Reading a Binder Interface on the Ribosomal Silencing Factor RsfS

The target is the ribosomal silencing factor RsfS from Gammaproteobacteria. The binder, a small helical protein of 89 residues, covers a surface made of three parts. One is a helical stretch with Glu93, Leu97, Tyr98, Leu100, Leu103 and Trp104. Another is a sheet that presents Asp70, Trp77, Ile79, Asp81 and Met86. The third is a loop running from Val27 to Thr34. The surface is therefore largely greasy and aromatic, with acidic residues around it and exposed backbone within reach. The structures and binding effects described here are all model predictions, and experiments could disagree with them.

Target sequence: MLREELKDFLADKADDMKAENIQIINVEGKSNVTDFMIVCTGTSKRHVASIAEHASEEVKKMGMDPLAMDGEEQGEWVILDMGTSMLHVMQEEQRELYQLEKLWG

Starting binder sequence: MSIEESLRKLLDAALEKNAEQAANIAYVIYQKAGFEEFKELAKIALSKKDKKVLKGLKKALEKIKKRANEEEKKVLEELIKEAEEALGQ

Predicted starting complex, target first:
């Protein structure tokens, strides 16, 4: 899967789980380690974890292997690192506190 | 405010709040600014000698080590040891 397709795939899988406020941020040339960030919001610890778990399972079905998935147990902010794209699933509190999308603005 | 100052503020806030969020913010700093910038921020955090900060920093160093190359891993291992020594005192 091309990196352009992967970012859209991750956003689609987050949408499957009813993630809110899904944003794809192009950080190519602005980040040292990835090209796209997908930021979205879950409404509870379980919802955040479920969004990330679904996305992880779906990329594995496509024959890809995530580099890492962290934060699933706490469910406040989960990162699924796919290398060229990273999915950030956050509760609203963390989304508002860190405002990651402004970092590359 | 510079991008470096913004990243430092985010890290400070996360280190005060909880170690898992601090690890995630450190990972963002590594992604945004690279290893050398993260390393300088980590050294500043180490110098504070605050046990809460050191616990969060150790988690952050461990997380970044998962993605780091071999040269970076050696430096991260040294920083982890420094954090552990400071916590053990």
């Amino acid at each position: 899967m091309l990196r352009e397709e992967l970012k859209d795939f991750l956003a689609d899988k987050a949408d499957d789980m009813k993630a809110e406020n899904i944003q794809i941020i192009n950080v190519e040339g602005k980040s040292n380690v990835t090209d796209f960030m997908i930021v979205c919001t879950g409404t509870s610890k379980r919802h955040v974890a479920s969004i990330a778990e679904h996305a992880s399972e779906e990329v594995k079905k496509m024959g890809m292997d995530p580099l890492a998935m962290d934060g699933e147990e706490q469910g406040e902010w989960v990162i699924l690192d796919m290398g060229t794209s990273m999915l950030h699933v956050m509760q609203e509190e963390q989304r508002e506190l860190y405002q990651l999308e402004k970092l590359w603005g | 405010m510079s991008i470096e100052e913004s990243l430092r503020k985010l890290l400070d806030a996360a280190l005060e709040k909880n170690a898992e969020q601090a690890a995630n913010i450190a990972y963002v700093i590594y992604q945004k600014a690279g290893f050398e910038e993260f390393k300088e921020l980590a050294k500043i955090a180490l110098s504070k000698k605050d046990k809460k900060v050191l616990k969060g920093l150790k988690k952050a160093l461990e997380k970044i080590k998962k993605r780091a190359n071999e040269e970076e891993k050696k430096v991260l291992e040294e920083l982890i040891k420094e954090a552990e020594e400071a916590l053990g005192q």

The starting design is the first "current lead". Each candidate is built on the current lead and replaces it only if it is predicted to bind better.

Judged against the current lead, Asn18Arg + Arg67Lys is predicted to confer greatly diminished binding to the target. Asn18 lies in the loop between the binder's first two helices, just within reach of target Glu76. Arg67, on helix 4, hydrogen-bonds to the backbone of Val33 and Gly83, lies against Val33 and forms a salt bridge with Asp81. The model cannot place the new side chains reliably. Lysine keeps the positive charge but has fewer ways to hydrogen-bond, which may matter here. The lead stays.

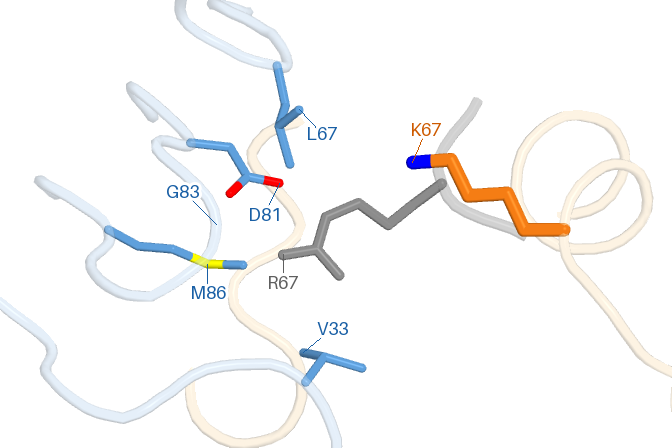
Arg67Lys, with the old side chain in gray, the new one in orange and target residues Val33, Leu67, Asp81, Gly83 and Met86 in blue; the variant is laid onto the earlier design's pose. In every panel, a dashed line is a polar contact in that particular model; the text counts only contacts that most of the models share.

The Asn24His + Arg67Val variant binds the target far worse, probably, according to the model. Asn24 sits on helix 2, where its side chain hydrogen-bonds to the backbone of Trp77 and rests against Trp77 and Ile79. Again the new pose is unreliable. Valine has no charge with which to pair with Asp81, a plausible part of the loss, though His24 may contribute as well. The lead stays.

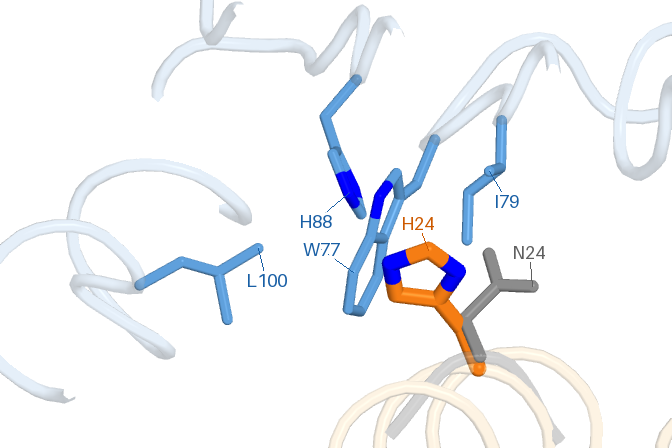
Asn24His beside target residues Trp77, Ile79, His88 and Leu100, with the variant laid onto the earlier design's pose.

The next mutant is Gln21Lys + Asn24Asp + Gln31Val, and its predicted classification is strongly affinity-reducing. All three positions are on helix 2. Gln21 hydrogen-bonds to Glu76 and Tyr98, and Asn24 holds the Trp77 backbone. Gln31 uses its own backbone to bond with Ser31 and Asn32, while its side chain lies on Val33 and Met86. No trustworthy placement emerges for the replacements. Aspartate puts a negative charge where a neutral amide had fitted, which may hurt, but the three effects cannot be separated. The lead stays.

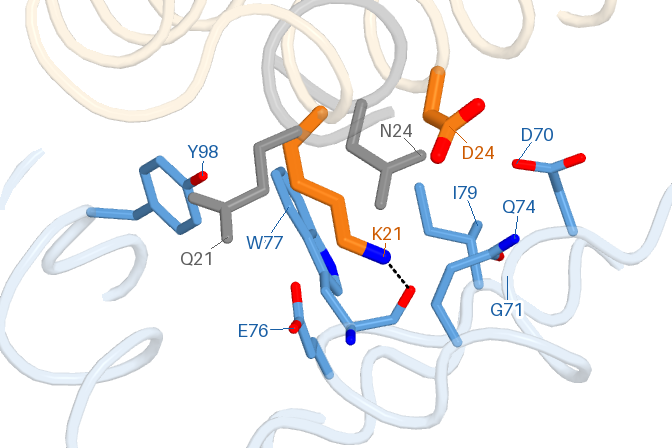
Gln21Lys and Asn24Asp beside target residues Asp70, Gly71, Gln74, Glu76, Trp77, Ile79 and Tyr98.

It is through Ala14Ile + Ile25Val that the binder is next modified, and its predicted affinity for the target falls steeply. Ala14, on helix 1, only grazes Tyr98; Ile25, on helix 2, nestles against Trp77 and Tyr98. The model loses its grip on the pose. Isoleucine may be too bulky beside Tyr98, while valine offers a little less greasy surface than isoleucine did. The lead stays.

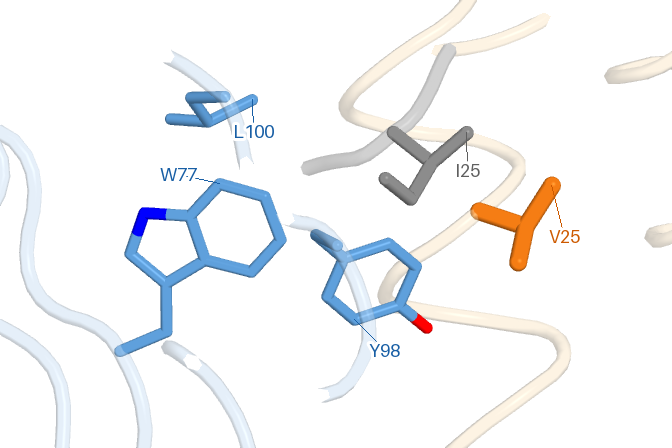
Ile25Val beside target residues Trp77, Tyr98 and Leu100.

Judged against the current lead, Leu10Arg + Ile25Met is predicted to confer greatly improved binding to the target. On helix 1, Leu10 rested on Tyr98. Arg10 instead hydrogen-bonds to the backbone of Tyr98 and Gln99 and lies along Leu103. Met25 keeps Ile25's contacts with Trp77 and Tyr98. Nearby, Lys17 now touches Leu97, and Gln21 touches Trp77 and Gln94. The arginine's new polar contacts are a likely source of the gain, though methionine may share in it. This candidate becomes the current lead.

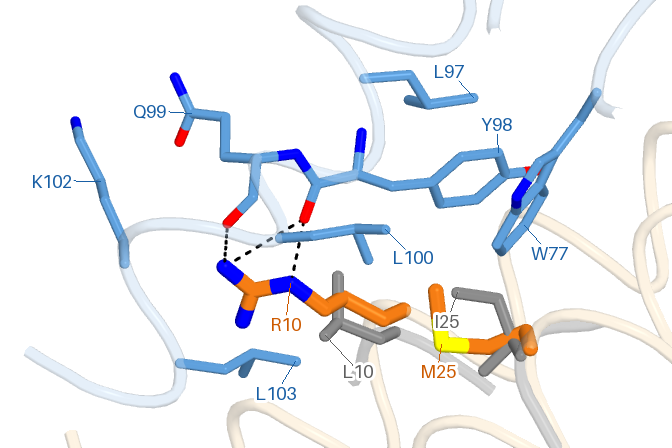
Leu10Arg and Ile25Met beside target residues Trp77, Leu97, Tyr98, Gln99, Leu100, Lys102 and Leu103.

The Ala14Lys + Tyr27Glu + Gln31His variant binds the target far worse, probably, in the model's estimate. In the lead, Ala14 lies on Tyr98, and Tyr27, on helix 2, contacts Val33 and Met86 and hydrogen-bonds to Asp81. Gln31 touches the same two greasy residues and bonds to Ser31 through its backbone. The new pose is not dependable. Glu27 would bring a negative charge towards Asp81, a probable penalty, but the other two substitutions could also be costly. The lead stays.

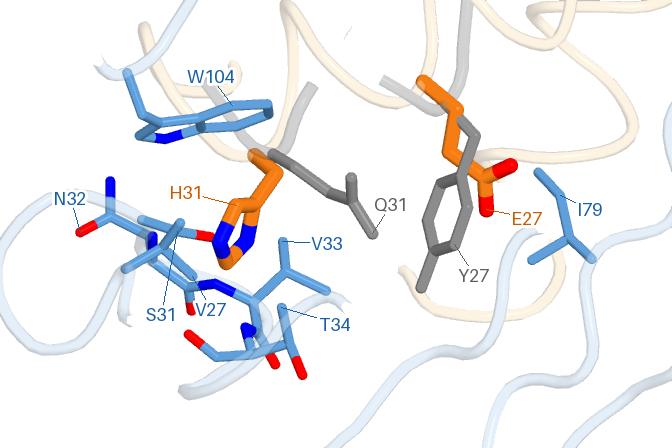
Tyr27Glu and Gln31His beside target residues Val27, Ser31, Asn32, Val33, Thr34, Ile79 and Trp104, with the variant laid onto the earlier design's pose.

The next mutant is Ser6Glu + Tyr30Leu, and its predicted classification is affinity-enhancing. Residue 6, on helix 1, makes only slight contact with Leu103 before and after. On helix 2, Tyr30 lay against Val33, while Leu30 brushes Asn32 and Val33. Elsewhere, Arg10 gains contact with Tyr98 and Arg67 pairs with Asp70, but Tyr27 loses Asp81 and Met86. These mixed contacts do not clearly explain the improvement. This candidate becomes the current lead.

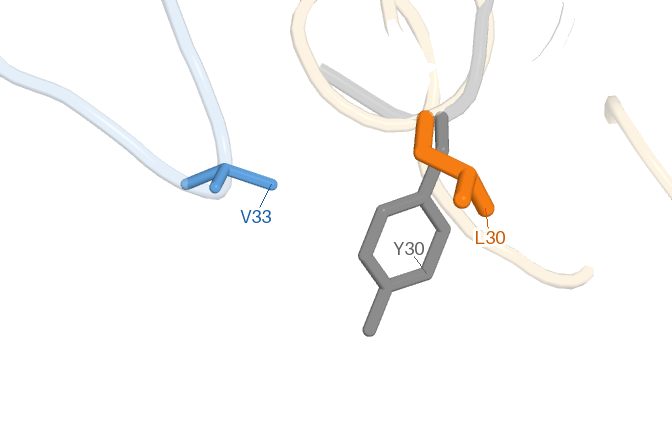
Tyr30Leu beside target residue Val33.

It is through Ala14Arg + Lys63Ala that the binder is next modified, and its predicted affinity for the target falls steeply. Ala14 sits against Tyr98, and Lys63, on helix 4, forms a salt bridge with Asp70. The model gives no reliable pose for the variant. Alanine cannot pair with Asp70, and a long arginine may crowd Tyr98; either could account for the loss. The lead stays.

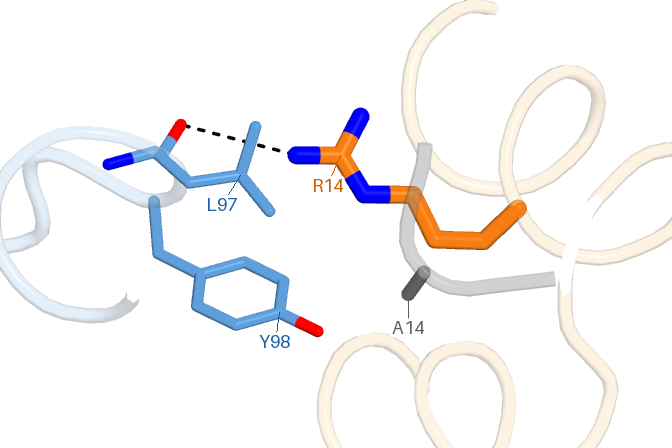
Ala14Arg beside target residues Leu97 and Tyr98.

Judged against the current lead, Glu20Tyr + Asn24Ser is predicted to confer diminished binding to the target. Glu20, at the start of helix 2, touches Gly71 and Gln74 and hydrogen-bonds to the Gln74 backbone, despite the like charge of nearby Glu73. Tyr20 keeps only the Gln74 contact. Ser24 still touches Trp77 but loses the hydrogen bond to its backbone and the contact with Ile79, perhaps because serine is shorter than asparagine. The lead stays.

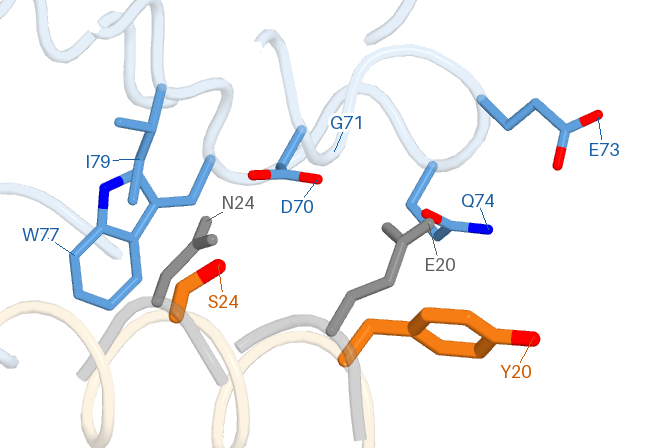
Glu20Tyr and Asn24Ser beside target residues Asp70, Gly71, Glu73, Gln74, Trp77 and Ile79.

The Arg10Tyr + Gln31Tyr variant binds the target worse, probably, by the model's reckoning. Tyr10 keeps its contacts with Tyr98 and Leu103 and the bond to the Tyr98 backbone, but loses the one to Gln99. Tyr31 still meets Val33 and Met86, and its backbone still bonds to Ser31 but no longer to Asn32. Fewer polar contacts may explain the drop. The lead stays.

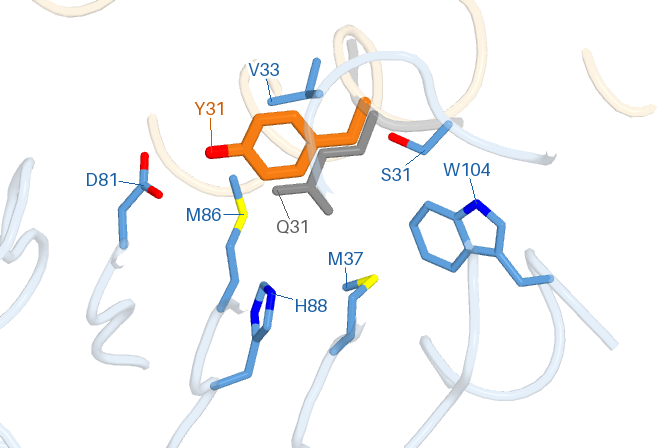
Gln31Tyr beside target residues Ser31, Val33, Met37, Asp81, Met86, His88 and Trp104.

The next mutant is Ala13Tyr + Glu20Asn, and its predicted classification is affinity-reducing. Residue 13, on helix 1, touches Leu97 in both versions. Asn20 keeps contact with Gln74 but loses Gly71 and the hydrogen bond to the Gln74 backbone. Lys17 also leaves Leu97, possibly because the large tyrosine takes up space there. The lead stays.

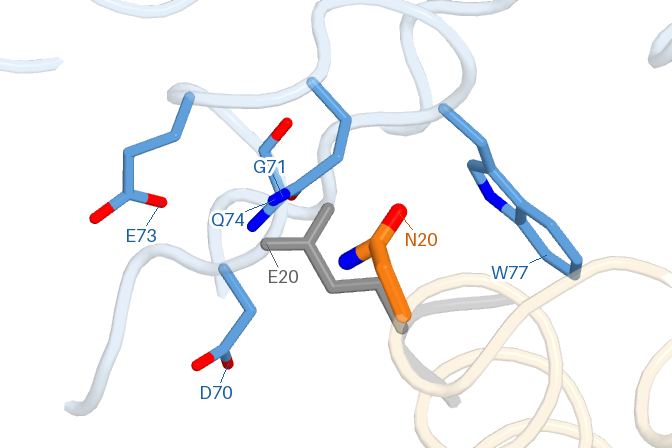
Glu20Asn beside target residues Asp70, Gly71, Glu73, Gln74 and Trp77.

It is through Arg10Trp + Glu20Thr that the binder is next modified, and its predicted affinity for the target falls steeply. Trp10 still covers Tyr98 and Leu103 but makes neither of arginine's backbone hydrogen bonds. Thr20 bonds to Gln74 and touches it, without reaching Gly71. Aromatic bulk at position 10 apparently does not make up for the lost polar contacts, though Thr20 may add to the loss. The lead stays.

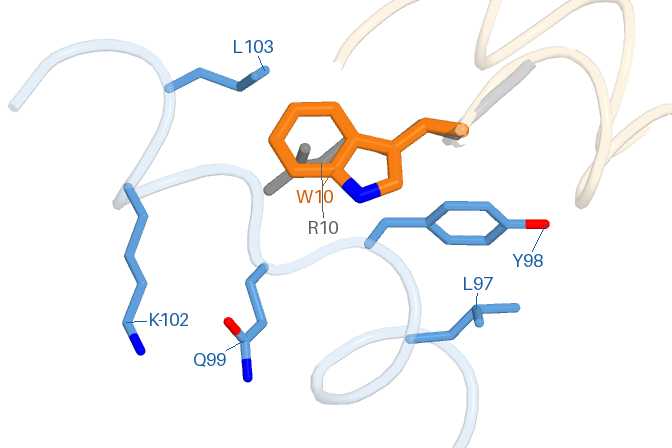
Arg10Trp beside target residues Leu97, Tyr98, Gln99, Lys102 and Leu103.

Judged against the current lead, Glu6Ala + Ala33Ile is predicted to confer diminished binding to the target. Both positions are peripheral: residue 6 only skims Leu103 and residue 33, on helix 2, only skims Asn32, before and after. Tyr27 regains Asp81 and Met86, while Glu20 loses its bond to the Gln74 backbone and Gln21 leaves Trp77. The direct contacts do not explain the result. The lead stays.

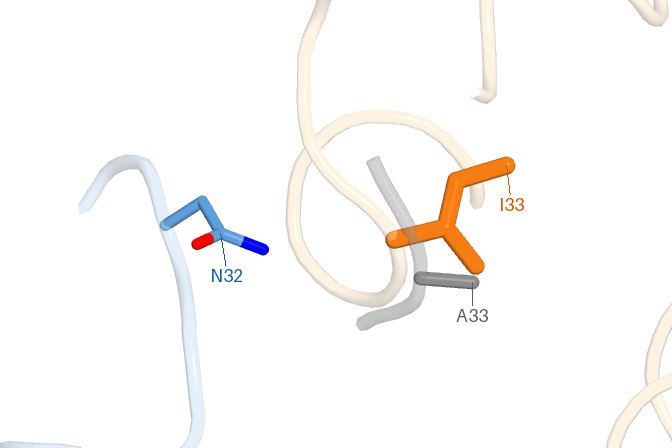
Ala33Ile beside target residue Asn32.

The Lys17Phe + Tyr27Gln variant binds the target about equally, probably, as far as the model can tell. Lys17, near the end of helix 1, pairs with Glu93 and touches Leu97. Phe17 gives up the salt bridge but lies on both residues. Tyr27 only grazed Asp70, whereas Gln27 hydrogen-bonds to it. The lost charge pair and the new contacts may roughly cancel. The lead stays.

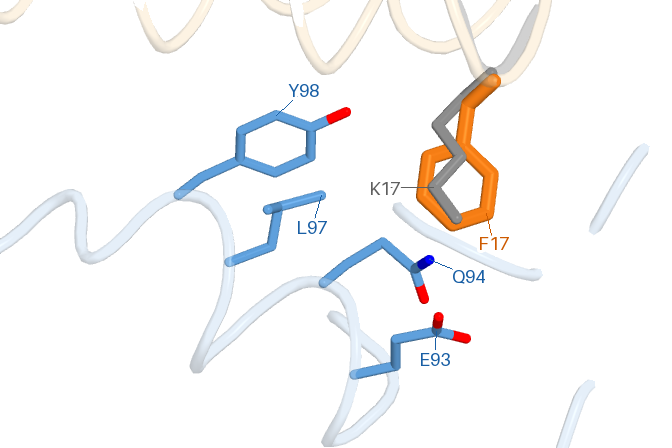
Lys17Phe beside target residues Glu93, Gln94, Leu97 and Tyr98.

The next mutant is Ala19Pro + Gln21Ala + Tyr27Met, and its predicted classification is affinity-enhancing. Residue 19, at the start of helix 2, has no lasting contact with the target in either version. Ala21 gives up Gln21's hydrogen bonds to Glu76 and Tyr98, and Met27 lightly touches Val33 and Met86. Further along the helix, Val28 meets Trp104, Leu30 meets Val33 and Gln31 meets Val27. This added greasy contact may outweigh the lost polar contacts, but no single substitution can be credited. This candidate becomes the current lead.

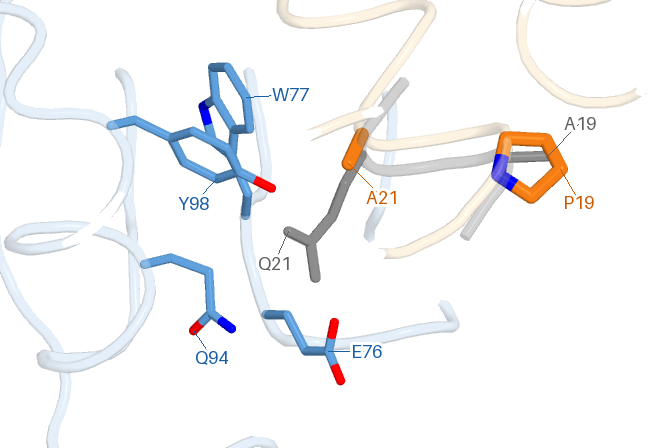
Ala19Pro and Gln21Ala beside target residues Glu76, Trp77, Gln94 and Tyr98.

It is through Leu7Phe + Lys63Ala that the binder is next modified, and its predicted affinity for the target falls steeply. Phe7, on helix 1, still covers Leu103 as Leu7 did. Ala63 has no lasting contact, so the salt bridge with Asp70 is gone, and Lys17 also loses Glu93 and Leu97. The missing charge pair at Asp70 is a reasonable suspect, though Phe7 is not cleared. The lead stays.

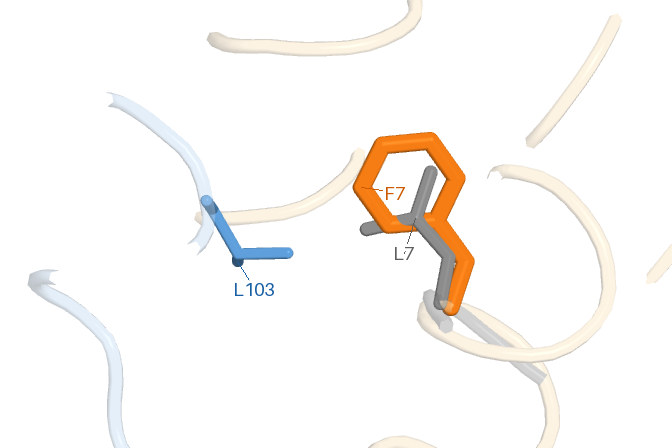
Leu7Phe beside target residue Leu103.

Judged against the current lead, Glu6Phe + Leu30Glu + Gln31Glu is predicted to confer greatly diminished binding to the target. In this lead, the Gln31 side chain hydrogen-bonds to the backbone of Val27, Ser31, Val33 and Thr34 and also touches Trp104, while Leu30 covers Val33. The replacements have no reliable pose. A charged Glu30 suits greasy Val33 poorly, which may be part of the problem. The lead stays.

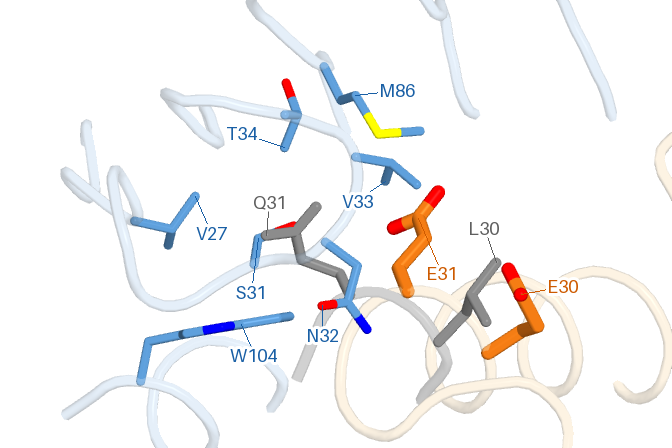
Leu30Glu and Gln31Glu beside target residues Val27, Ser31, Asn32, Val33, Thr34, Met86 and Trp104.

The Glu20Asp + Asn24Leu + Ala33Val variant binds the target far worse, probably, on the model's evidence. Asp20 still contacts Gln74 and hydrogen-bonds to it. Leu24 touches Asp70, Trp77 and Ile79 but cannot hydrogen-bond to the Trp77 backbone. Val33 remains peripheral. Asn18 also loses Glu76, and Leu30 loses Val33. The missing polar contact at position 24 is a likely contributor, not a proven one. The lead stays.

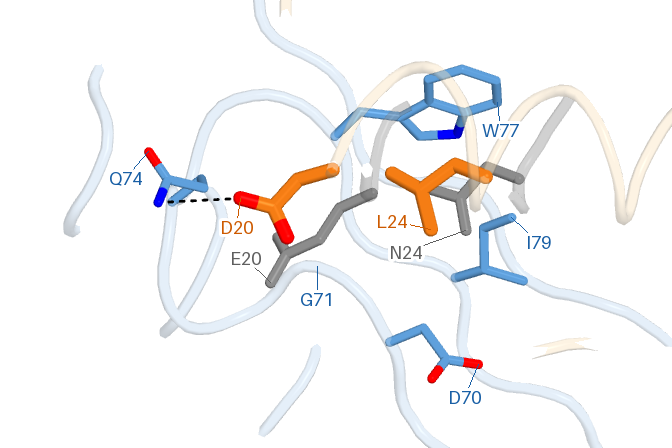
Glu20Asp and Asn24Leu beside target residues Asp70, Gly71, Gln74, Trp77 and Ile79.

The best design overall is therefore the Ala19Pro + Gln21Ala + Tyr27Met candidate, which also carries Ser6Glu, Leu10Arg, Ile25Met and Tyr30Leu. It is predicted to bind far better than the starting design.

Final binder sequence: MSIEEELRKRLDAALEKNPEAAANMAMVILQKAGFEEFKELAKIALSKKDKKVLKGLKKALEKIKKRANEEEKKVLEELIKEAEEALGQ

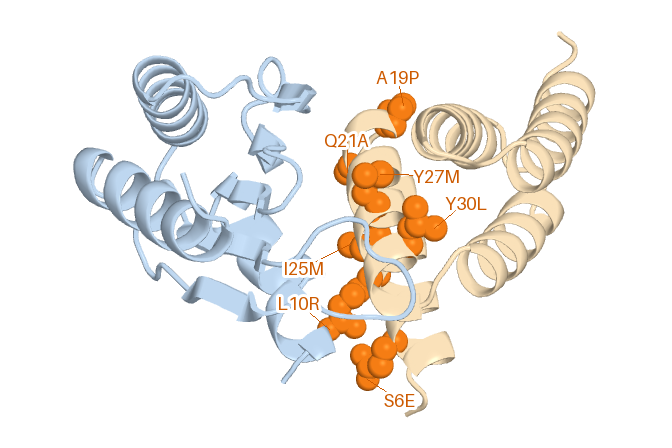
The whole final complex, with the target in pale blue, the binder in pale orange and the side chains that differ from the start shown as orange spheres.

What does this target want from a binder? The predictions favor a greasy core with well-placed polar contacts around it. No substitution was tested alone, so each lesson is tentative. On helix 1, they favor a long, charged arginine at position 10, reaching the backbone of Tyr98 and Gln99; tyrosine and tryptophan there both came with losses. Position 14, against Tyr98, seems to want small alanine, since isoleucine, lysine and arginine all appeared in much weaker candidates.

On helix 2, asparagine at position 24 looks valuable for combining a hydrogen bond to the Trp77 backbone with contact on Trp77 and Ile79. Histidine, aspartate, serine and leucine all accompanied losses. Glutamate at position 20 and glutamine at position 31 also went unimproved by any replacement tried. Methionine at 25 and leucine at 30 suit their greasy neighbors, whereas glutamate at 30 is best avoided. Position 27 is more forgiving: methionine and glutamine were acceptable, but glutamate, near Asp81, came with a large loss.

On helix 4, the predictions favor keeping Lys63 to pair with Asp70, as both candidates with alanine there fell far behind. Arg67 was replaced only in the starting design, with large losses, so it too is safer kept, even though it is not among the final design's main contacts. Position 17 tolerated a change from lysine to phenylalanine, so its salt bridge with Glu93 may be replaceable. Above all, the predictions advise against trading a polar side chain that reaches the target's backbone for mere bulk, and against placing negative charge beside the target's acidic or greasy patches.